# A nanobody against PqqD

The starting design is a nanobody that rests mainly through its CDR2 on coenzyme PQQ synthesis protein D (PqqD), pairing with a target strand and leaning against a helix.

Target sequence: METTGAEFRLRPDVSMAETDYGLVLLDGRNGEYWQLNDTAAQIVQRLLDGHSPDEVVRFLVSEYEVTSADAERDVAELVAGMLESGMVTR

Starting nanobody: QGQLVESGGGLVQPGGSLRLSCADAGDDLSDYSAAWYRQAPGKERELVARILTDGSINYADFVKGRFTISRDNAKSTLYLQMNSLKPEDTAMYYCARFDRRTGAIDYWGQGTRVTVSA

Folding the sequences together gives this model.
């Protein structure tokens, strides 16, 4: 179900596979891919579930031993990288 | 100084291997997202691999498991291990560092040349 606003979405041709180590995203059109560790996988999955970046930062701070600043940086870097790679849209 | 210095380039036969290194003379590169780019003559620079501060990695499609980006936090050094090299991999290879706030590239190294020729 689609909601309004700038939502985080995978392009239809991108696939996800869980690994022992985290998550792999593969672009089925060209073969570009990401290897995400456990915390990065949580960020992506929660954003895909419709949570805002601020909600994800609060989750990381509450569930892991990380600072708000580090969580904000990690979320921002991952979102920017995935948008630049073309695997996600808003 | 905030200068990226690459090394490890050279001439190699197809199927060969090289390991590129990059260090930031003026800062701790491990505190930043960083990447390797390459540029063949007459072409635009293209991403080879990117590593984020959290260790997540993005590889370009042409890598196909042949290259591995990594870093050594103790030495604050970025690496690109290149195996199974092909003539198509011939290019100048550049290290790049990303601005933590904007996600844009802060600055580039001078580059190191890789030539893959029979």
């Amino acid at each position: 179900m689609e909601t309004t606003g700038a939502e985080f979405r995978l392009r239809p041709d991108v696939s996800m596979a869980e690994t022992d180590y985290g998550l792999v995203l593969l672009d089925g059109r060209n073969g570009e891919y990401w290897q995400l560790n456990d915390t990065a996988a949580q960020i992506v999955q929660r954003l895909l579930d419709g949570h805002s970046p601020d909600e994800v930062v609060r989750f990381l701070v509450s569930e892991y031993e990380v600072t708000s600043a580090d969580a904000e940086r990690d979320v921002a870097e991952l979102v920017a990288g995935m948008l630049e790679s073309g695997m996600v849209t808003r | 100084q905030g200068q990226l210095v690459e090394s490890g380039g050279g001439l190699v036969q197809p199927g060969g291997s090289l390991r590129l290194s990059c260090a930031d003379a003026g800062d701790d590169l491990s505190d930043y997202s960083a990447a390797w780019y390459r540029q063949a003559p007459g072409k635009e620079r293209e991403l080879v691999a990117r590593i984020l501060t959290d260790g997540s990695i993005n590889y370009a499609d042409f890598v196909k498991g042949r290259f591995t980006i990594s870093r050594d936090n103790a030495k604050s050094t970025l690496y690109l291990q290149m195996n199974s090299l092909k003539p198509e991999d011939t290019a100048m290879y550049y290290c790049a560092r990303f601005d933590r706030r904007t996600g844009a590239i802060d600055y580039w190294g001078q580059g190191t040349r890789v030539t893959v020729s029979a």

Numbering runs sequentially along each chain and follows no antibody scheme. All structures and binding changes here are computed predictions, not observations.

Binder I57 and Y59 form backbone hydrogen bonds with target Q35 and Y33, respectively. Binder L52 lies against target W34, E77 and L78, while binder R50 forms a salt bridge with target E84.

## The strand and the acidic helix

The mutant with R to E at position 50 and N to I at position 58 should bind far less avidly than the starting design. It has no reliable pose to interpret. Binder E50 would plausibly repel target E84, and I58 cannot make asparagine's side-chain hydrogen bonds, but their effects cannot be separated.

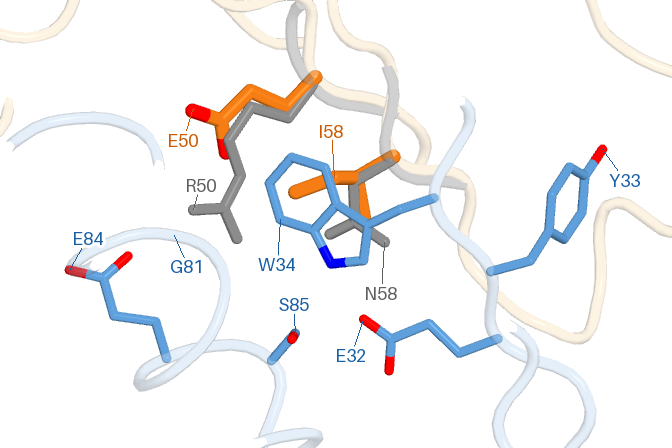
R to E at position 50 and N to I at position 58, laid onto the earlier pose near target E32, W34 and E84, with old side chains gray, new ones orange and target residues blue. These views use one predicted model apiece and draw its polar contacts as dashes; a bond that most other predictions lack is treated as absent in the text.

Put simply, swapping D to T at position 54 and N to L at position 58 is predicted to make the starting design stick far more tightly. Binder T54 keeps a backbone hydrogen bond to target N37 and now touches D74. Binder L58 trades hydrogen bonds to target E32 and Y33 for packing against Y33 as well as W34. Elsewhere, binder Y59 gains contact with target Q35, and binder S33 loses its bond to target E77. Removing a negative charge near an acid and placing hydrocarbon beside aromatic residues may both help. This mutant becomes the current lead.

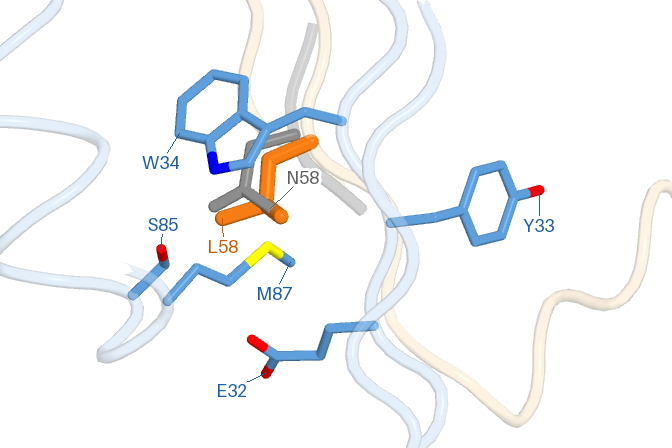
N to L at position 58, beside target E32, Y33 and W34.

Think of T to S at position 53 with T to D at position 54 as a predicted downgrade to binding. Binder S53 still hydrogen-bonds to target E77 but loses the backbone bond and packing there, while binder D54 gives up contact with target D74. Lost methyl groups or the restored charge could be responsible.

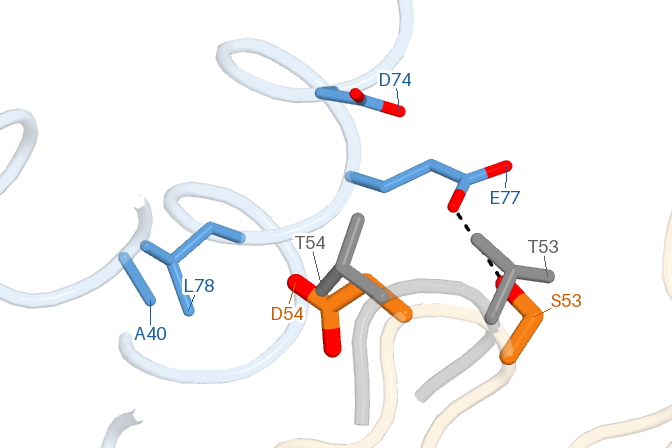
T to S at position 53 and T to D at position 54, near target D74 and E77.

With S to L at position 33, the modelled binder is far looser than the current lead. This CDR1 position goes from grazing target E77 to resting against it, and binder G65 gains a backbone hydrogen bond to target Y33. These added contacts do not explain the loss.

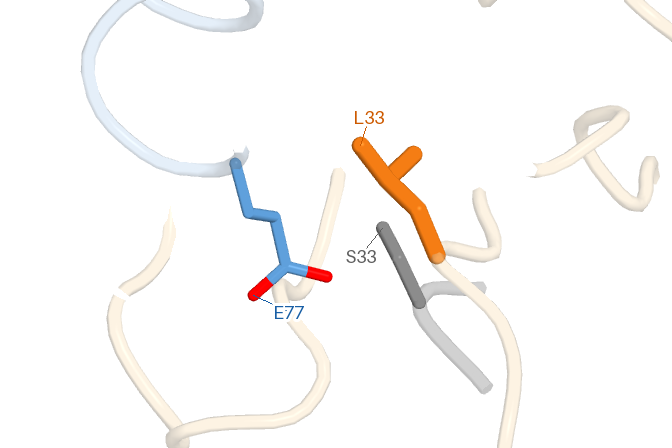
S to L at position 33, beside target E77.

After T to K at position 54 and I to L at position 57, predicted affinity sinks below that of the current lead. Both positions keep their contacts, and binder L57 adds packing against target Q35, but binder T53 stops packing against target E77. Lysine may disturb its neighbour, despite a charge that complements target D74.

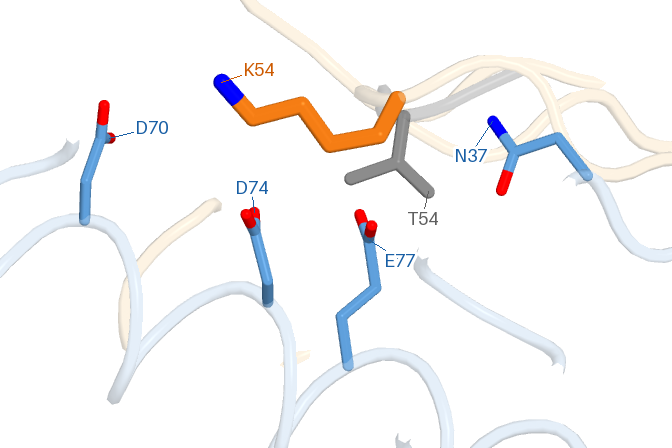
T to K at position 54, near target N37, D70, D74 and E77.

## The strand and its adjoining loop

For S to Q at position 56, computed binding is stronger than that of the current lead. The longer side chain keeps target W34 and L36, reaches A40 and hydrogen-bonds to the N37 backbone. That reach apparently outweighs the loss of binder T54's bond to target N37. The swap is carried forward.

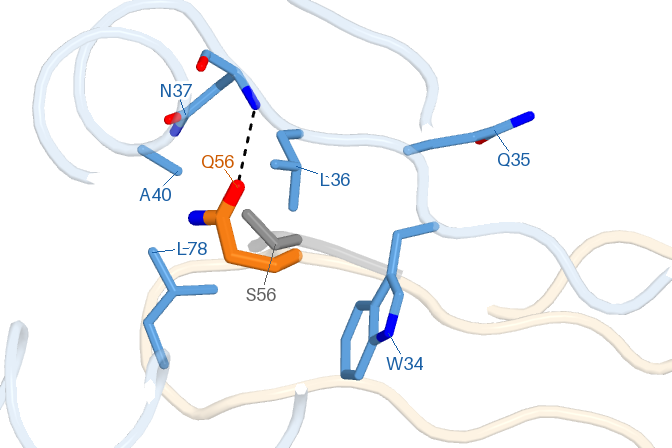
S to Q at position 56, among target W34, L36, N37 and A40.

The mutant with Q to N at position 56 and Y to W at position 59 should bind more avidly than the current lead. Binder N56 releases target W34 and A40 but keeps L36 and the N37 backbone bond, and binder T54 regains its own bond to N37. Binder W59 preserves pairing and packing with target Y33 and now hydrogen-bonds to Q35. The richer hydrogen bonding may explain the gain, though neither swap is tested alone. Both enter the current lead.

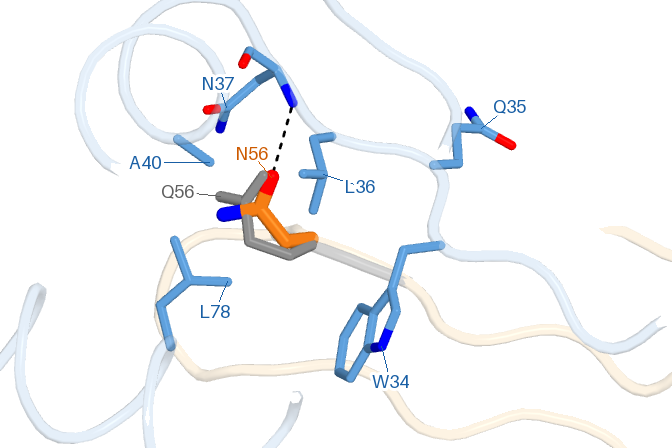
Q to N at position 56, near target L36, N37 and A40.

Swapping N to Q at position 56 and I to N at position 57 is expected to make the binder stick far less tightly. Binder Q56 adds contacts with target N37 and A40, and binder N57 keeps the strand pairing. However, binder T54 loses its bond to target N37, and binder L58 loses a contact with target S85. Since an earlier lead tolerates Q56, suspicion falls on N57, as asparagine generally suits strands less well than isoleucine.

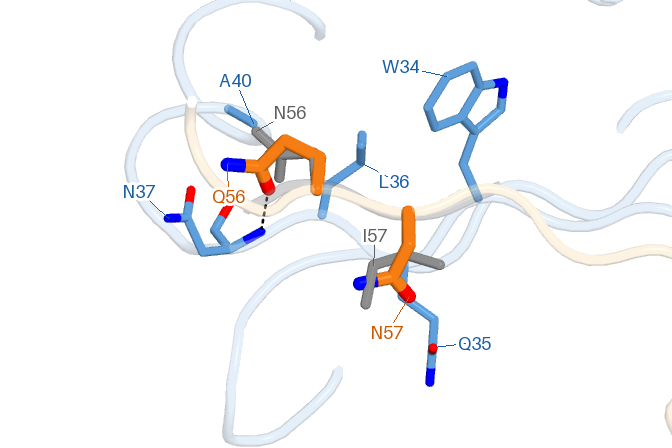
N to Q at position 56 and I to N at position 57, along target W34 to N37.

Think of T to H at position 54 with I to Y at position 57 as a large downgrade to modelled binding. The nanobody adopts a different pose: H54 has no stable partner, and Y57 meets target V66 instead of pairing with Q35. One or both rings may fit the original arrangement poorly.

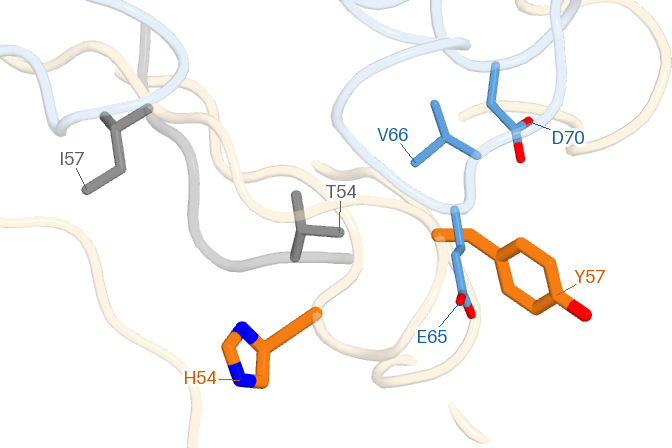
T to H at position 54 and I to Y at position 57, with the old binder laid onto the new pose near target E65, V66 and D70.

With N to M at position 56 and L to M at position 58, the predicted binder is far looser than the current lead. No dependable pose emerges. Methionine cannot replace the amide's hydrogen bond to target N37, and its flexibility may serve less well than leucine against target Y33 and W34.

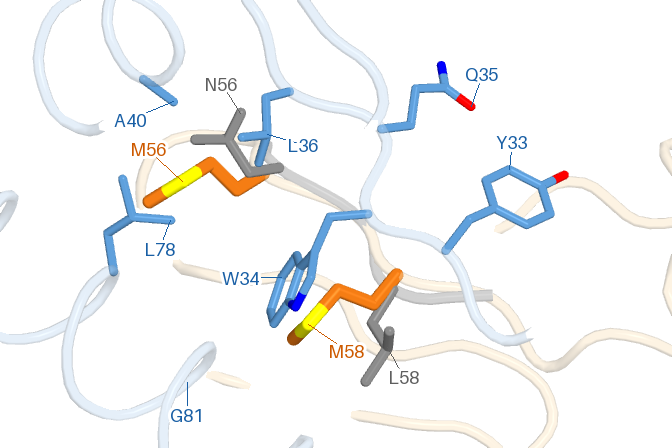
N to M at position 56 and L to M at position 58, laid onto the earlier pose near target Y33, W34 and L36.

## The aromatic patch and its surroundings

After L to I at position 52 and L to Y at position 58, computed affinity falls below that of the current lead. Binder I52 still touches target W34, E77 and L78. Binder Y58 adds packing with target E32 and M87 and a hydrogen bond to E32, while binder N56 gains target W34. The contacts leave this decline unexplained.

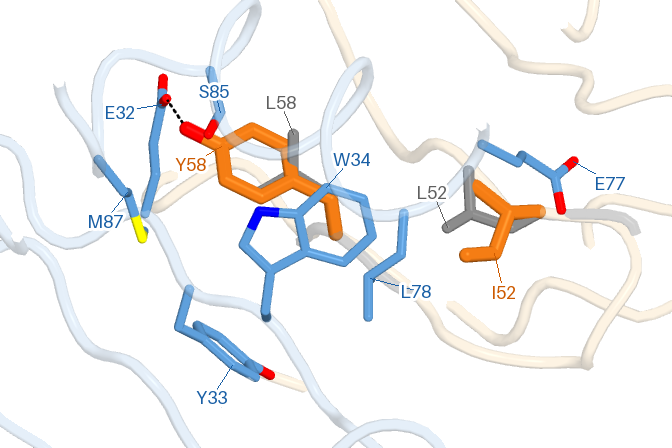
L to I at position 52 and L to Y at position 58, around target E32, W34, L78 and M87.

For W to R at position 59, predicted binding is weaker than that of the current lead. Arginine makes the same kinds of contact with target Y33 and Q35, yet binder T54 loses its bond to target N37 and binder L58 leaves target S85. A rigid aromatic ring may seat the whole segment better than a flexible, charged chain.

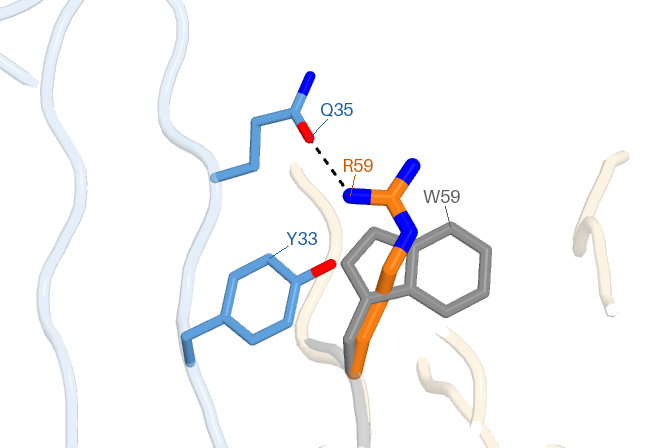
W to R at position 59, beside target Y33 and Q35.

The mutant with L to V at position 52 and T to S at position 54 should bind less avidly than the current lead. Both side chains shrink: V52 keeps target W34 but loses E77 and L78, and S54 loses target D74. New hydrogen bonds from binder S33 to target E77 and binder T53 to target R73 apparently fail to compensate.

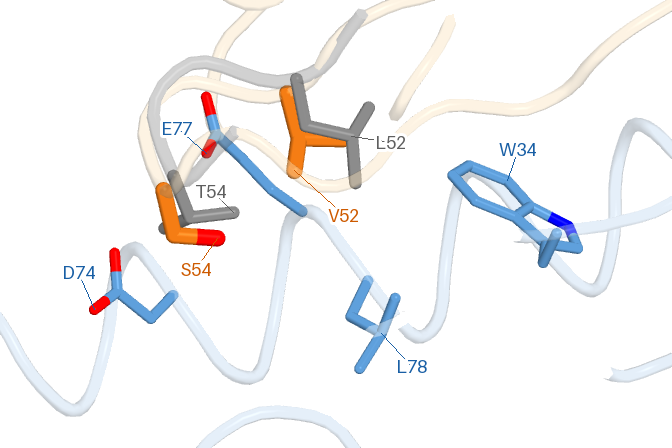
L to V at position 52 and T to S at position 54, near target W34, D74, E77 and L78.

Put simply, swapping I to L at position 57 and G to R at position 103 leaves the modelled binder sticking about as before. Binder L57 keeps its backbone pairing and adds packing with target Q35. In CDR3, position 103 exchanges a glancing contact with target E84 for packing against A76. Together these bring no evident benefit, and the current lead stays.

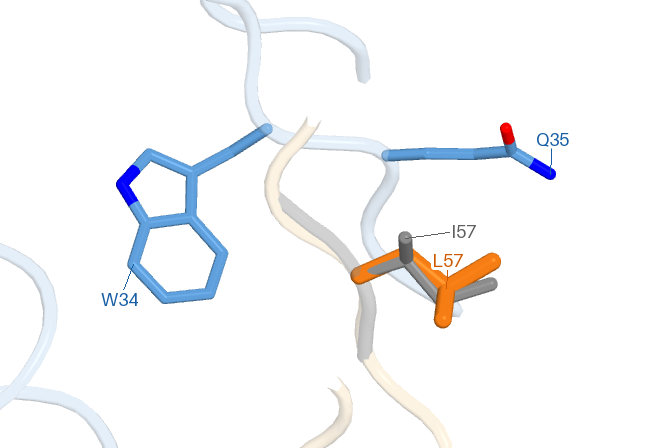
I to L at position 57, beside target W34 and Q35.

Think of L to Y at position 52 with W to I at position 59 as a large predicted downgrade. The mutant cannot be placed reliably. Tyrosine may crowd the space by target W34 and L78, while isoleucine removes the ring that lies against target Y33.

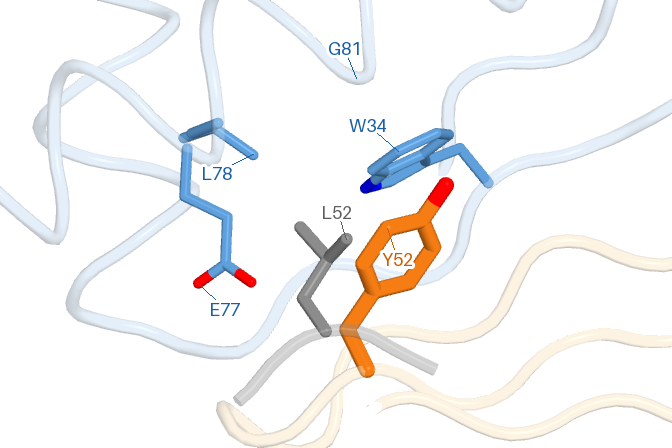
L to Y at position 52, near target W34, E77, L78 and G81.

With R to W at position 50 and N to V at position 56, the binder is expected to be far looser than the current lead. Its pose is also uncertain. Tryptophan cannot form the salt bridge to target E84, nor can valine's side chain hydrogen-bond to target N37, and either loss could matter.

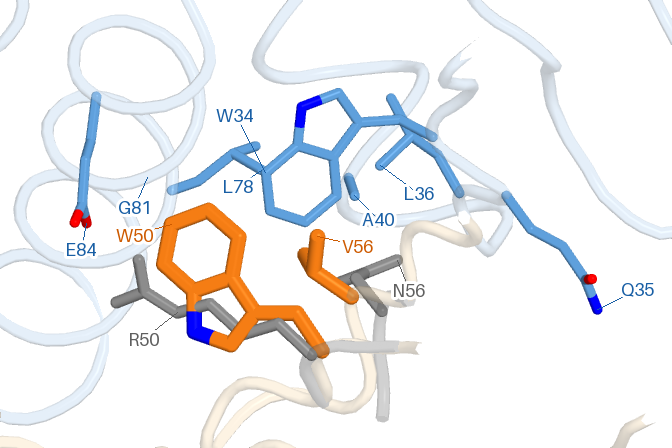
R to W at position 50 and N to V at position 56, laid onto the earlier pose near target L36 and E84.

## The assembled interface

The best design carries D to T at position 54, S to N at position 56, N to L at position 58 and Y to W at position 59. Its interface is confidently modelled, and its predicted binding is far stronger than the starting design's.

Final nanobody: QGQLVESGGGLVQPGGSLRLSCADAGDDLSDYSAAWYRQAPGKERELVARILTTGNILWADFVKGRFTISRDNAKSTLYLQMNSLKPEDTAMYYCARFDRRTGAIDYWGQGTRVTVSA

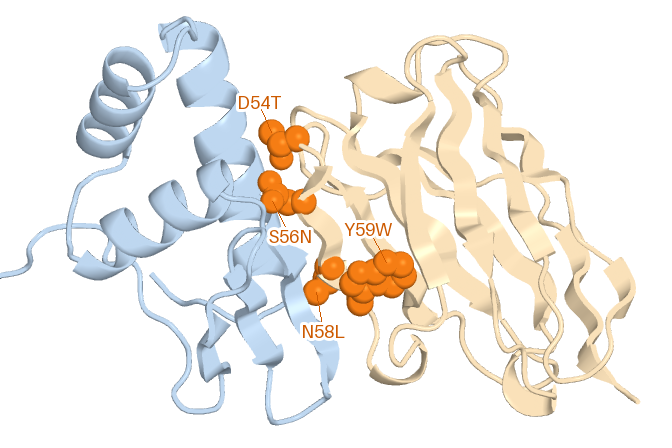
The final complex, with the target pale blue, the binder pale orange and side chains that differ from the start as orange spheres.

The predictions favor a CDR2 whose backbone pairs with target Y33 and Q35, supported by isoleucine or perhaps leucine at position 57, leucine at 58 and an aromatic ring at 59. They favor leucine at 52 against target W34 and L78, threonines at 53 and 54 against target E77 and D74, and an amide at 56 that reaches the target N37 backbone. Binder R50 appears worth keeping opposite target E84.

They disfavor leucine at binder position 33 and arginine at 59. Less certainly, because the evidence comes from paired swaps, they disfavor charge or bulk at 54, reshaping 52, and replacing the amide at 56 with a nonpolar side chain. Extra contacts alone do not ensure better predicted binding.